The target is an ACT domain-containing protein.

Target sequence: MTLASETRAAVRREPFLHAALAAGVVNYTAAARYLDIGDEDEEAVAAALRRYAEDLSPPEPPDRSPPRVDMQSGLGPVDVADALLTVGDAAFGPVDGSLTAITISGDVAATDLGPVLARLAVEGIDVEATGGSDGHLVCLVDQSDGVDALRAVEETLDI

Starting minibinder: SDSWDELSEEEREELVEEAVSYLEKYSPELATAFRAVLRQLRNRPKKAKELVKMILDKLEEEQ

The predicted pose of the binder on its target:
């Protein structure tokens, strides 16, 4: 395995670094030190990062219709037959519970959960369960976080 | 010695916010991702330092 291929693999394991490298906002020497692929190879790693950056395209904004975001309160654990969302052994639905669903519908992809969940994490909002497919995303949060989660989701999706 | 370790928490927060502000010029999503990675690194201060330096050193190159 070459140092160049090892460096590219390391960048791809870190989505922030991959995006930042593509956007041209990282110092290559400091990024090499951050990756720490071998002390005597820092200059070689930095050169590999520069070459990788040249192969990446800057990200472009999405071109889409604004999705809808709704809140539904009163969710909690239910049997699978009554569930609005099932993840593994956990099933959640309307039972006058303490969870709130933030639902997103429209021109969204399942991968849009990535930025949404990153934003909720930064806001310190715990997500009890989440799921998505093209056109439909859902995040379950504690009811005390519902309004803040709604706002965070709307801002992330530029609504 | 490492100047990052000698900073107060408030001084470190100022550097983080400077890096966030720079990233926001390019993409609010990128700034959010940066904050998320910092949160993941809360128990790894040496790696968090290098993450912040990666952005601030680039900002210094442009000034």
């Amino acid at each position: 395995m070459t140092l160049a291929s090892e460096t590219r693999a390391a960048v791809r394991r870190e989505p922030f670094l991959h995006a930042a490298l593509a956007a041209g906002v990282v110092n290559y020497t400091a990024a090499a030190r951050y990756l720490d692929i071998g002390d005597e190879d820092e200059e070689a790693v930095a050169a590999a990062l520069r070459r990788y950056a040249e192969d990446l395209s800057p990200p472009e904004p999405p071109d889409r219709s604004p999705p809808r975001v709704d809140m539904q309160s009163g969710l909690g654990p239910v049997d699978v037959a009554d569930a609005l969302l099932t993840v593994g052994d956990a099933a959640f639905g309307p039972v006058d519970g303490s969870l709130t669903a933030i639902t997103i519908s429209g021109d969204v992809a399942a991968t849009d959960l990535g930025p949404v969940l990153a934003r909720l994490a930064v806001e310190g909002i715990d997500v009890e369960a989440t799921g998505g497919s093209d056109g439909h995303l859902v995040c379950l949060v504690d009811q005390s976080d519902g309004v803040d989660a709604l706002r965070a989701v709307e801002e992330t999706l530029d609504i | 010695s490492d100047s990052w370790d000698e900073l107060s928490e408030e001084e470190r927060e100022e550097l983080v916010e400077e890096a966030v502000s720079y990233l926001e010029k390019y993409s609010p999503e990128l700034a959010t991702a940066f904050r998320a990675v910092l949160r993941q690194l809360r128990n790894r201060p040496k790696k968090a330092k290098e993450l912040v330096k990666m952005i601030l050193d680039k900002l210094e190159e442009e000034q």

All structures and binding outcomes here were predicted from modeled complexes, not measured.

## Design 1: E29D

Relative to the starting binder, E29D seemed to leave predicted complex formation unaffected. On the binder's second helix, glutamate and aspartate both rested against target Pro115, so the acid's length apparently mattered little. The starting binder remained the incumbent.

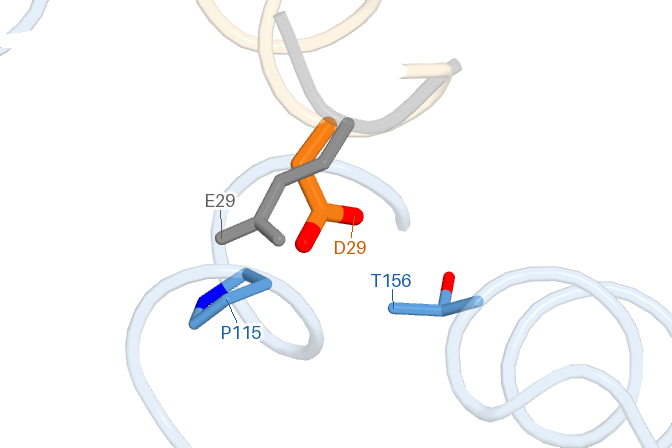
E29D beside target Pro115 and Thr156, with the old side chain gray, the new one orange and target residues blue. The close-ups each come from a single predicted structure, whose polar contacts are dashed; only those that persist from model to model count as bonds in the text.

## Design 2: R35Y and E50R

Think of R35Y with E50R as neutral for predicted binding. Binder Tyr35 leaned on target Val122 as the arginine had. On helix 3, Arg50 kept target Tyr34 and traded packing against target Arg33 for a hydrogen bond to its backbone, while binder Met54 lost target Ala30. Neither mutation was kept.

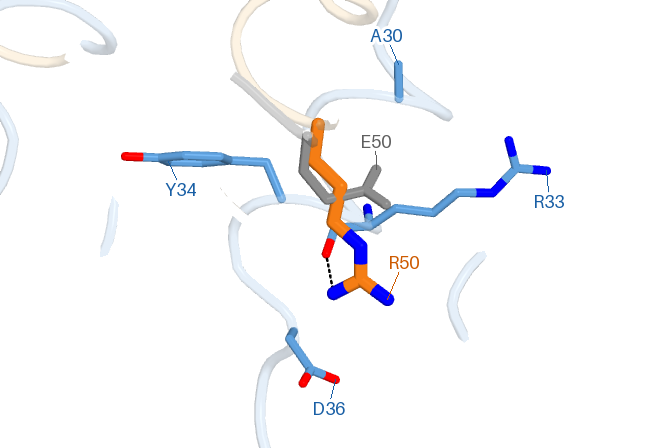
E50R with target Ala30, Arg33, Tyr34 and Asp36.

## Design 3: E29Y

Modeling suggested that, upon E29Y, the binder retained its affinity. The ring met target Pro115 just as both acids had, suggesting that this contact did not depend on charge. The incumbent stood.

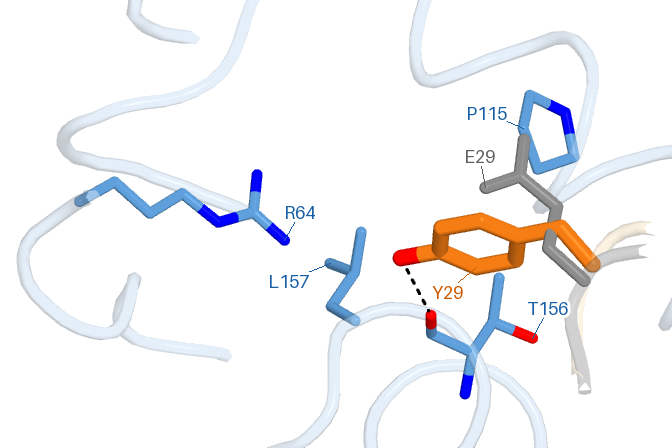
E29Y with target Arg64, Pro115, Thr156 and Leu157.

## Design 4: K47R

With K47R, predicted affinity increased over the incumbent. The helix 3 lysine had packed against target Tyr34 and hydrogen-bonded to its backbone. Arginine preserved both interactions and added a salt bridge to target Glu14, probably because its longer, branched end could span the two residues. Although binder Ala33 eased away from target Phe16, this became the incumbent.

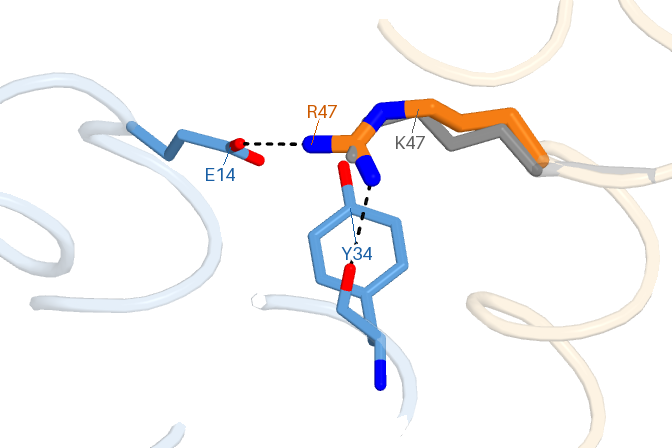
K47R with target Glu14 and Tyr34.

## Design 5: F34M and L51W

Against the new incumbent, F34M with L51W seemed to disfavor complex formation in the model. Binder Met34, on helix 2, still touched target Phe16. On helix 3, Trp51 kept target Phe16 and Tyr34, reached Leu17 and hydrogen-bonded to Tyr34. Target Phe16 regained binder Ala33 but lost Ile55. Packing around that ring may have suffered from either mutation, and both were dropped.

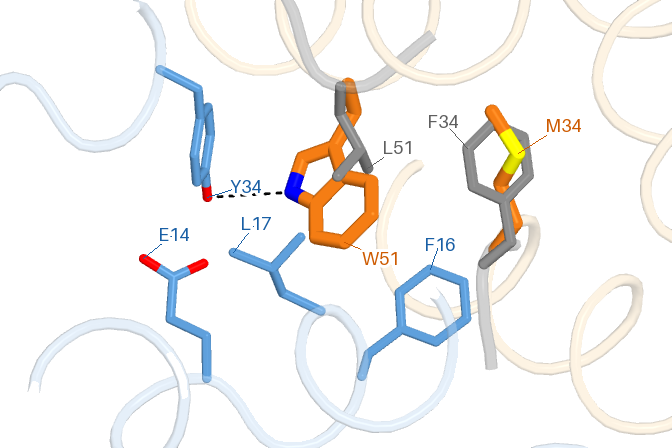
L51W and F34M with target Glu14, Phe16, Leu17 and Tyr34.

## Design 6: L30Y and E50I

L30Y with E50I amounted to a large downgrade in predicted binding. Binder Leu30, on helix 2, had nestled against target Phe16, Ala19 and Ala20, whereas tyrosine lay against Ala23 and Pro59. Binder Ile50 kept the glutamate's partners, target Arg33 and Tyr34. Leaving the hydrophobic patch looked the likelier cause, though the mutations were not separated. Neither was kept.

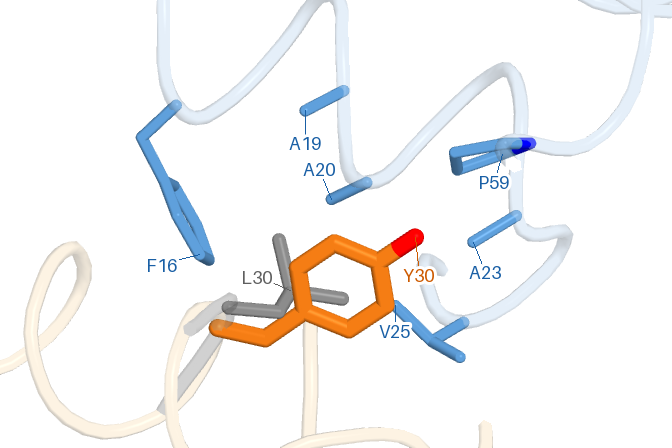
L30Y with target Phe16, Ala19, Ala20, Ala23 and Pro59.

## Design 7: L30M and F34Y

Modeling suggested that, upon L30M and F34Y, the binder lost much of its affinity. Both original side chains had pressed on target Phe16, where a flexible methionine and an added hydroxyl might fit poorly. The new complex could not be placed reliably, however, so no contacts could support that reading. The pair was discarded.

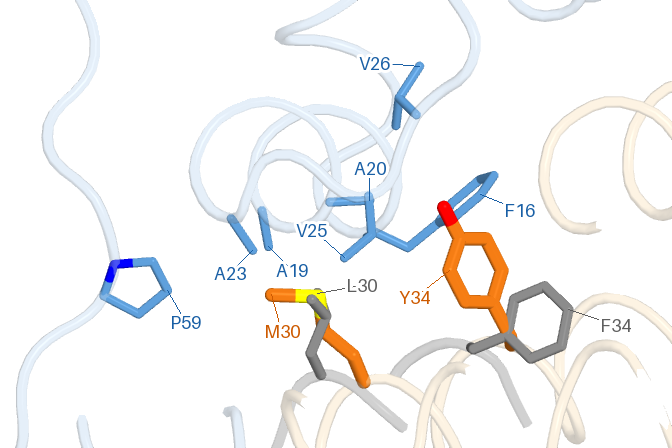
L30M and F34Y with target Phe16, Ala19, Ala20 and Val25.

## Design 8: R47N

With R47N, predicted affinity fell far below the incumbent's. Asparagine made no lasting contact, giving up the salt bridge to target Glu14 and both the packing and the backbone hydrogen bond at target Tyr34. Binder Ile55 also came off target Phe16. The short, neutral amide presumably lacked the reach and charge of lysine or arginine, and Arg47 stayed.

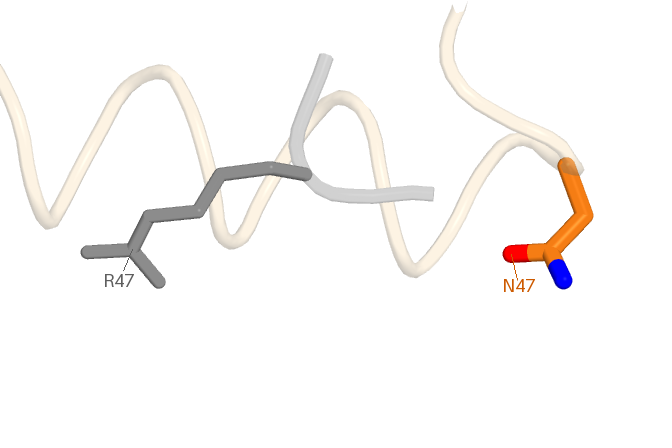
R47N, with the old binder laid onto the new pose and no target residue near enough to draw.

## Design 9: I55V

Relative to the incumbent, I55V appeared to leave modeled complex formation unchanged. The helix 3 isoleucine had packed against target Phe16, while valine only grazed Phe16 and Val25. Binder Ala33 regained contact with that ring, perhaps compensating. The mutation was not adopted.

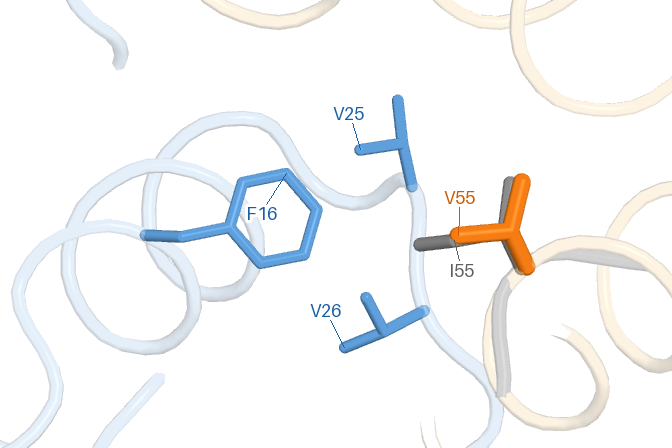
I55V with target Phe16, Val25 and Val26.

## Design 10: T32W

Think of T32W as a downgrade to predicted binding. The helix 2 threonine had sat against target Ala118 and Arg119; tryptophan kept Arg119 but exchanged Ala118 for Thr156. The indole may have been too bulky to lie close along that target helix. Binder Thr32 stayed.

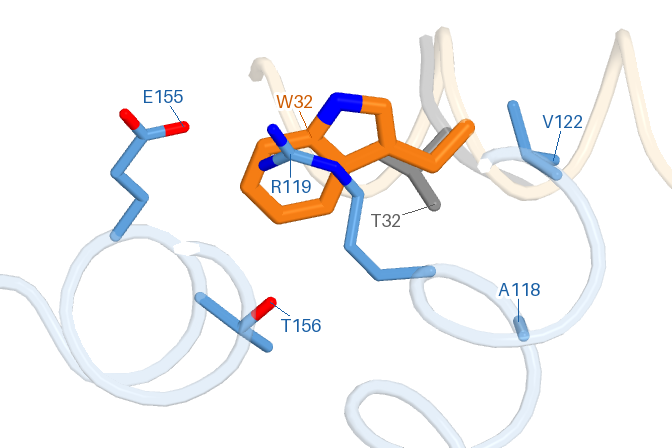
T32W with target Ala118, Arg119, Val122 and Thr156.

## Design 11: L30F and D57N

Upon L30F and D57N, modeling suggested, the binder lost affinity. Its Phe30 held target Phe16, Ala19 and Ala20 and added Ala23, while its Asn57, on helix 3, met target Asn27 as the aspartate had. These contacts did not explain the loss, though the ring may have crowded a leucine-sized space. Both mutations were dropped.

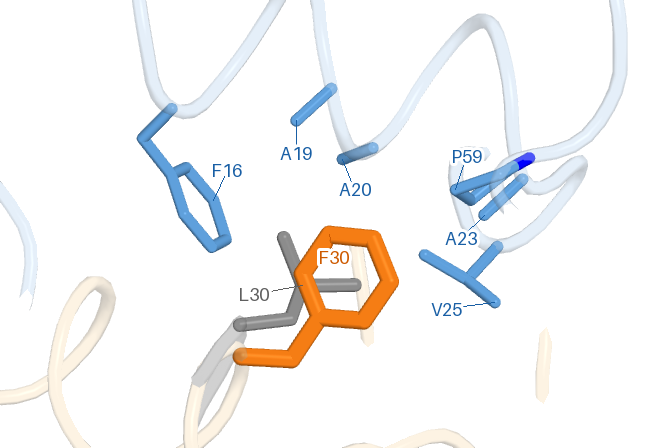
L30F with target Phe16, Ala19, Ala20 and Ala23.

## Design 12: Y26T and R39M

With Y26T and R39M, predicted affinity rose above the incumbent's. On helix 1, Thr26 kept the tyrosine's contact with target Val25. On helix 2, Met39 replaced the arginine's hydrogen bond to the backbone of target Ala121 with packing against Ala121 and Val122. A nonpolar chain plausibly suited that patch, but neither mutation was tested alone. Both joined K47R in the incumbent.

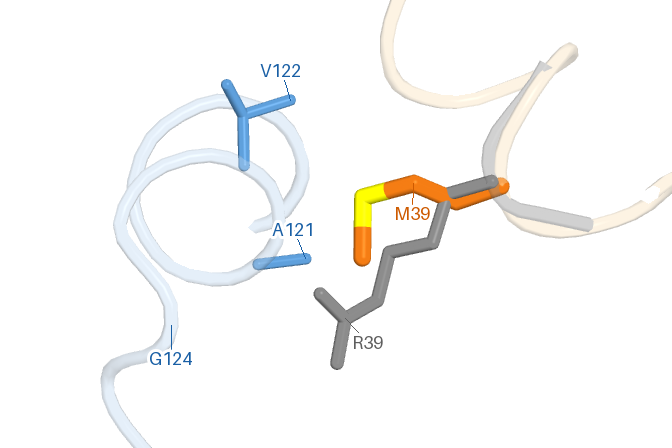
R39M with target Ala121, Val122 and Gly124.

## Design 13: A36Y and E50R

Compared with this incumbent, A36Y with E50R seemed not to affect predicted complex formation. Binder Ala36, on helix 2, had only brushed target Ala118 and Val122, whereas tyrosine settled onto Ala118 and Ala121. Binder Arg50 added a hydrogen bond to the backbone of target Arg33. The extra contacts brought no evident benefit, and the incumbent stood.

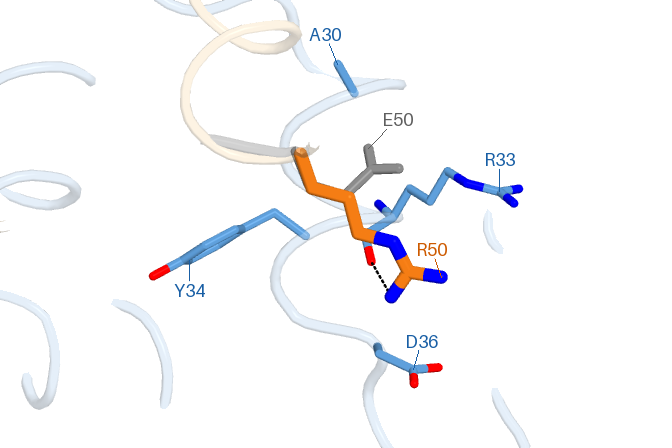
E50R near target Ala30, Arg33, Tyr34 and Asp36.

## Design 14: E50R and L51F

E50R with L51F counted as neutral for predicted binding. Binder Arg50 left target Arg33 for a salt bridge with Asp36, and binder Phe51 kept the leucine's partners, target Phe16 and Tyr34. Binder Lys53 no longer sat near the like charge of target Arg33, but binder Val37 lost target Phe16. Gains and losses may have canceled, and neither mutation was kept.

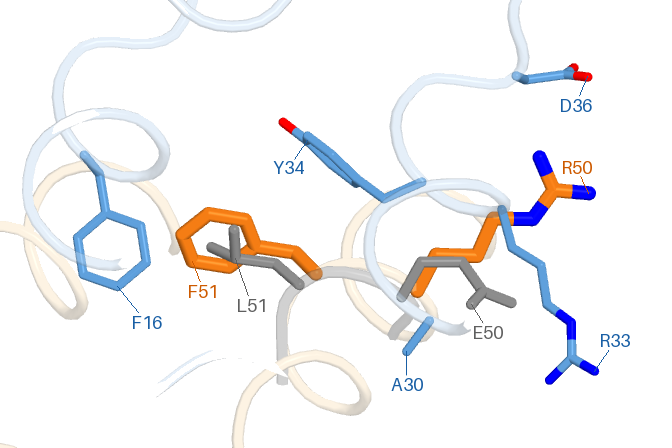
E50R and L51F with target Phe16, Arg33, Tyr34 and Asp36.

## Design 15: A33S and E50R

Modeling suggested that, after A33S and E50R, the binder held its affinity. On helix 2, serine firmed up the alanine's glancing contact with target Phe16, and binder Arg50 again bonded to the backbone of target Arg33. A small hydroxyl was apparently tolerated beside the ring, but the incumbent stayed.

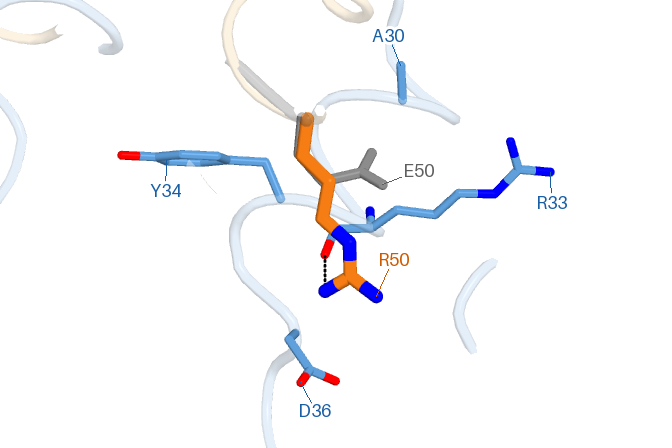
E50R alongside target Ala30, Arg33, Tyr34 and Asp36.

## Design 16: E18R and P28E

With E18R and P28E, predicted affinity roughly matched the incumbent's. Neither binder position, on helices 1 and 2 respectively, engaged the target steadily before or after, which probably explained the indifference. Neither mutation was carried forward.

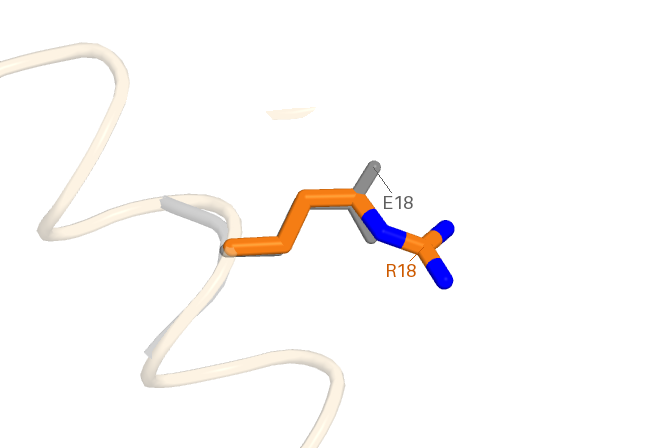
E18R, with no target residue close enough to draw.

## Design 17: L51P

Relative to the incumbent, L51P seemed to disfavor the modeled complex. Proline kept target Tyr34 but lost Phe16. Binder Arg47 and Glu50 also let go of target Tyr34, while binder Lys49 moved onto it and paired with target Glu14. The rearrangement suggested that proline, lacking a backbone amide hydrogen, had distorted helix 3. Leu51 stayed.

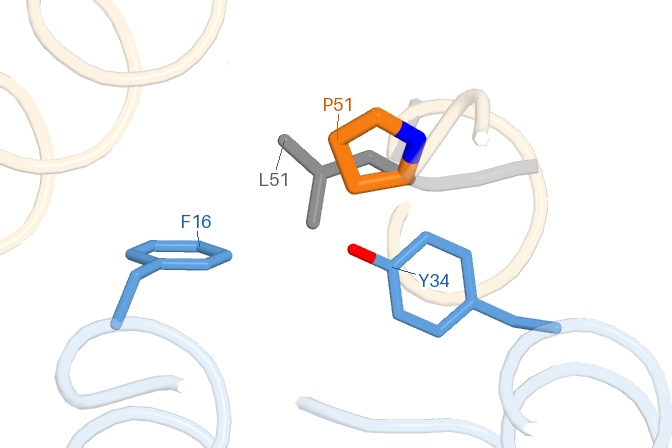
L51P with target Phe16 and Tyr34.

## Design 18: E50R

Think of E50R alone as neutral for predicted binding. Arginine stayed on target Tyr34 and swapped packing against target Arg33 for a hydrogen bond to its backbone. That bond may have been offset by bringing like charges together. The mutation was not adopted.

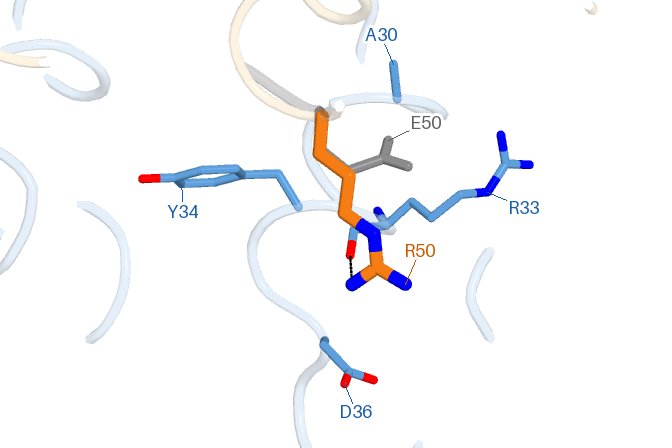
E50R among target Ala30, Arg33, Tyr34 and Asp36.

## Design 19: P28E and A36Y

Modeling suggested that, upon P28E and A36Y, the binder retained its affinity. Its position 28 still made no stable contact, and its Tyr36 again covered target Ala118 and Ala121, where alanine had made little contact. Covering that surface apparently added little, and the incumbent stood.

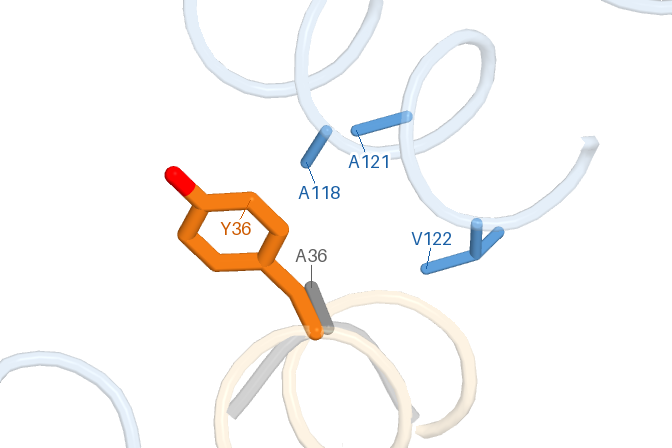
A36Y with target Ala118, Ala121 and Val122.

## The resulting binder

The best design carried Y26T, R39M and K47R. It was predicted to bind far better than the start, with a confidently modeled interface.

Final sequence: SDSWDELSEEEREELVEEAVSYLEKTSPELATAFRAVLMQLRNRPKRAKELVKMILDKLEEEQ

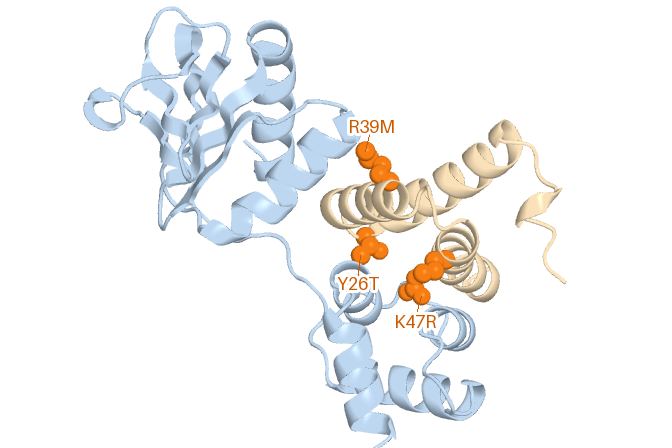
The final complex, with the target pale blue, the binder pale orange and the Y26T, R39M and K47R side chains as orange spheres.

The predictions favored a hydrophobic cradle around target Phe16, formed by binder Leu23, Leu30, Phe34, Val37, Leu51 and Ile55. Beside it, binder Met54 lay against target Leu17, Val26, Ala31 and Tyr34 and shared a backbone hydrogen bond with Asn27. The clearest preference was for a long, positive side chain at binder position 47, with arginine linking target Glu14 and Tyr34. Methionine at 39, against target Ala121 and Val122, and threonine at 26, against target Val25, were favored as a pair.

The predictions argued against a short, neutral residue at binder position 47, tryptophan at 32 and proline at 51. Every design that replaced binder Leu30 or Phe34 also fared worse, though always with a second mutation present. Binder positions 29 and 36 tolerated the changes tried, as did position 50 with arginine, but new contacts there did not improve predicted binding.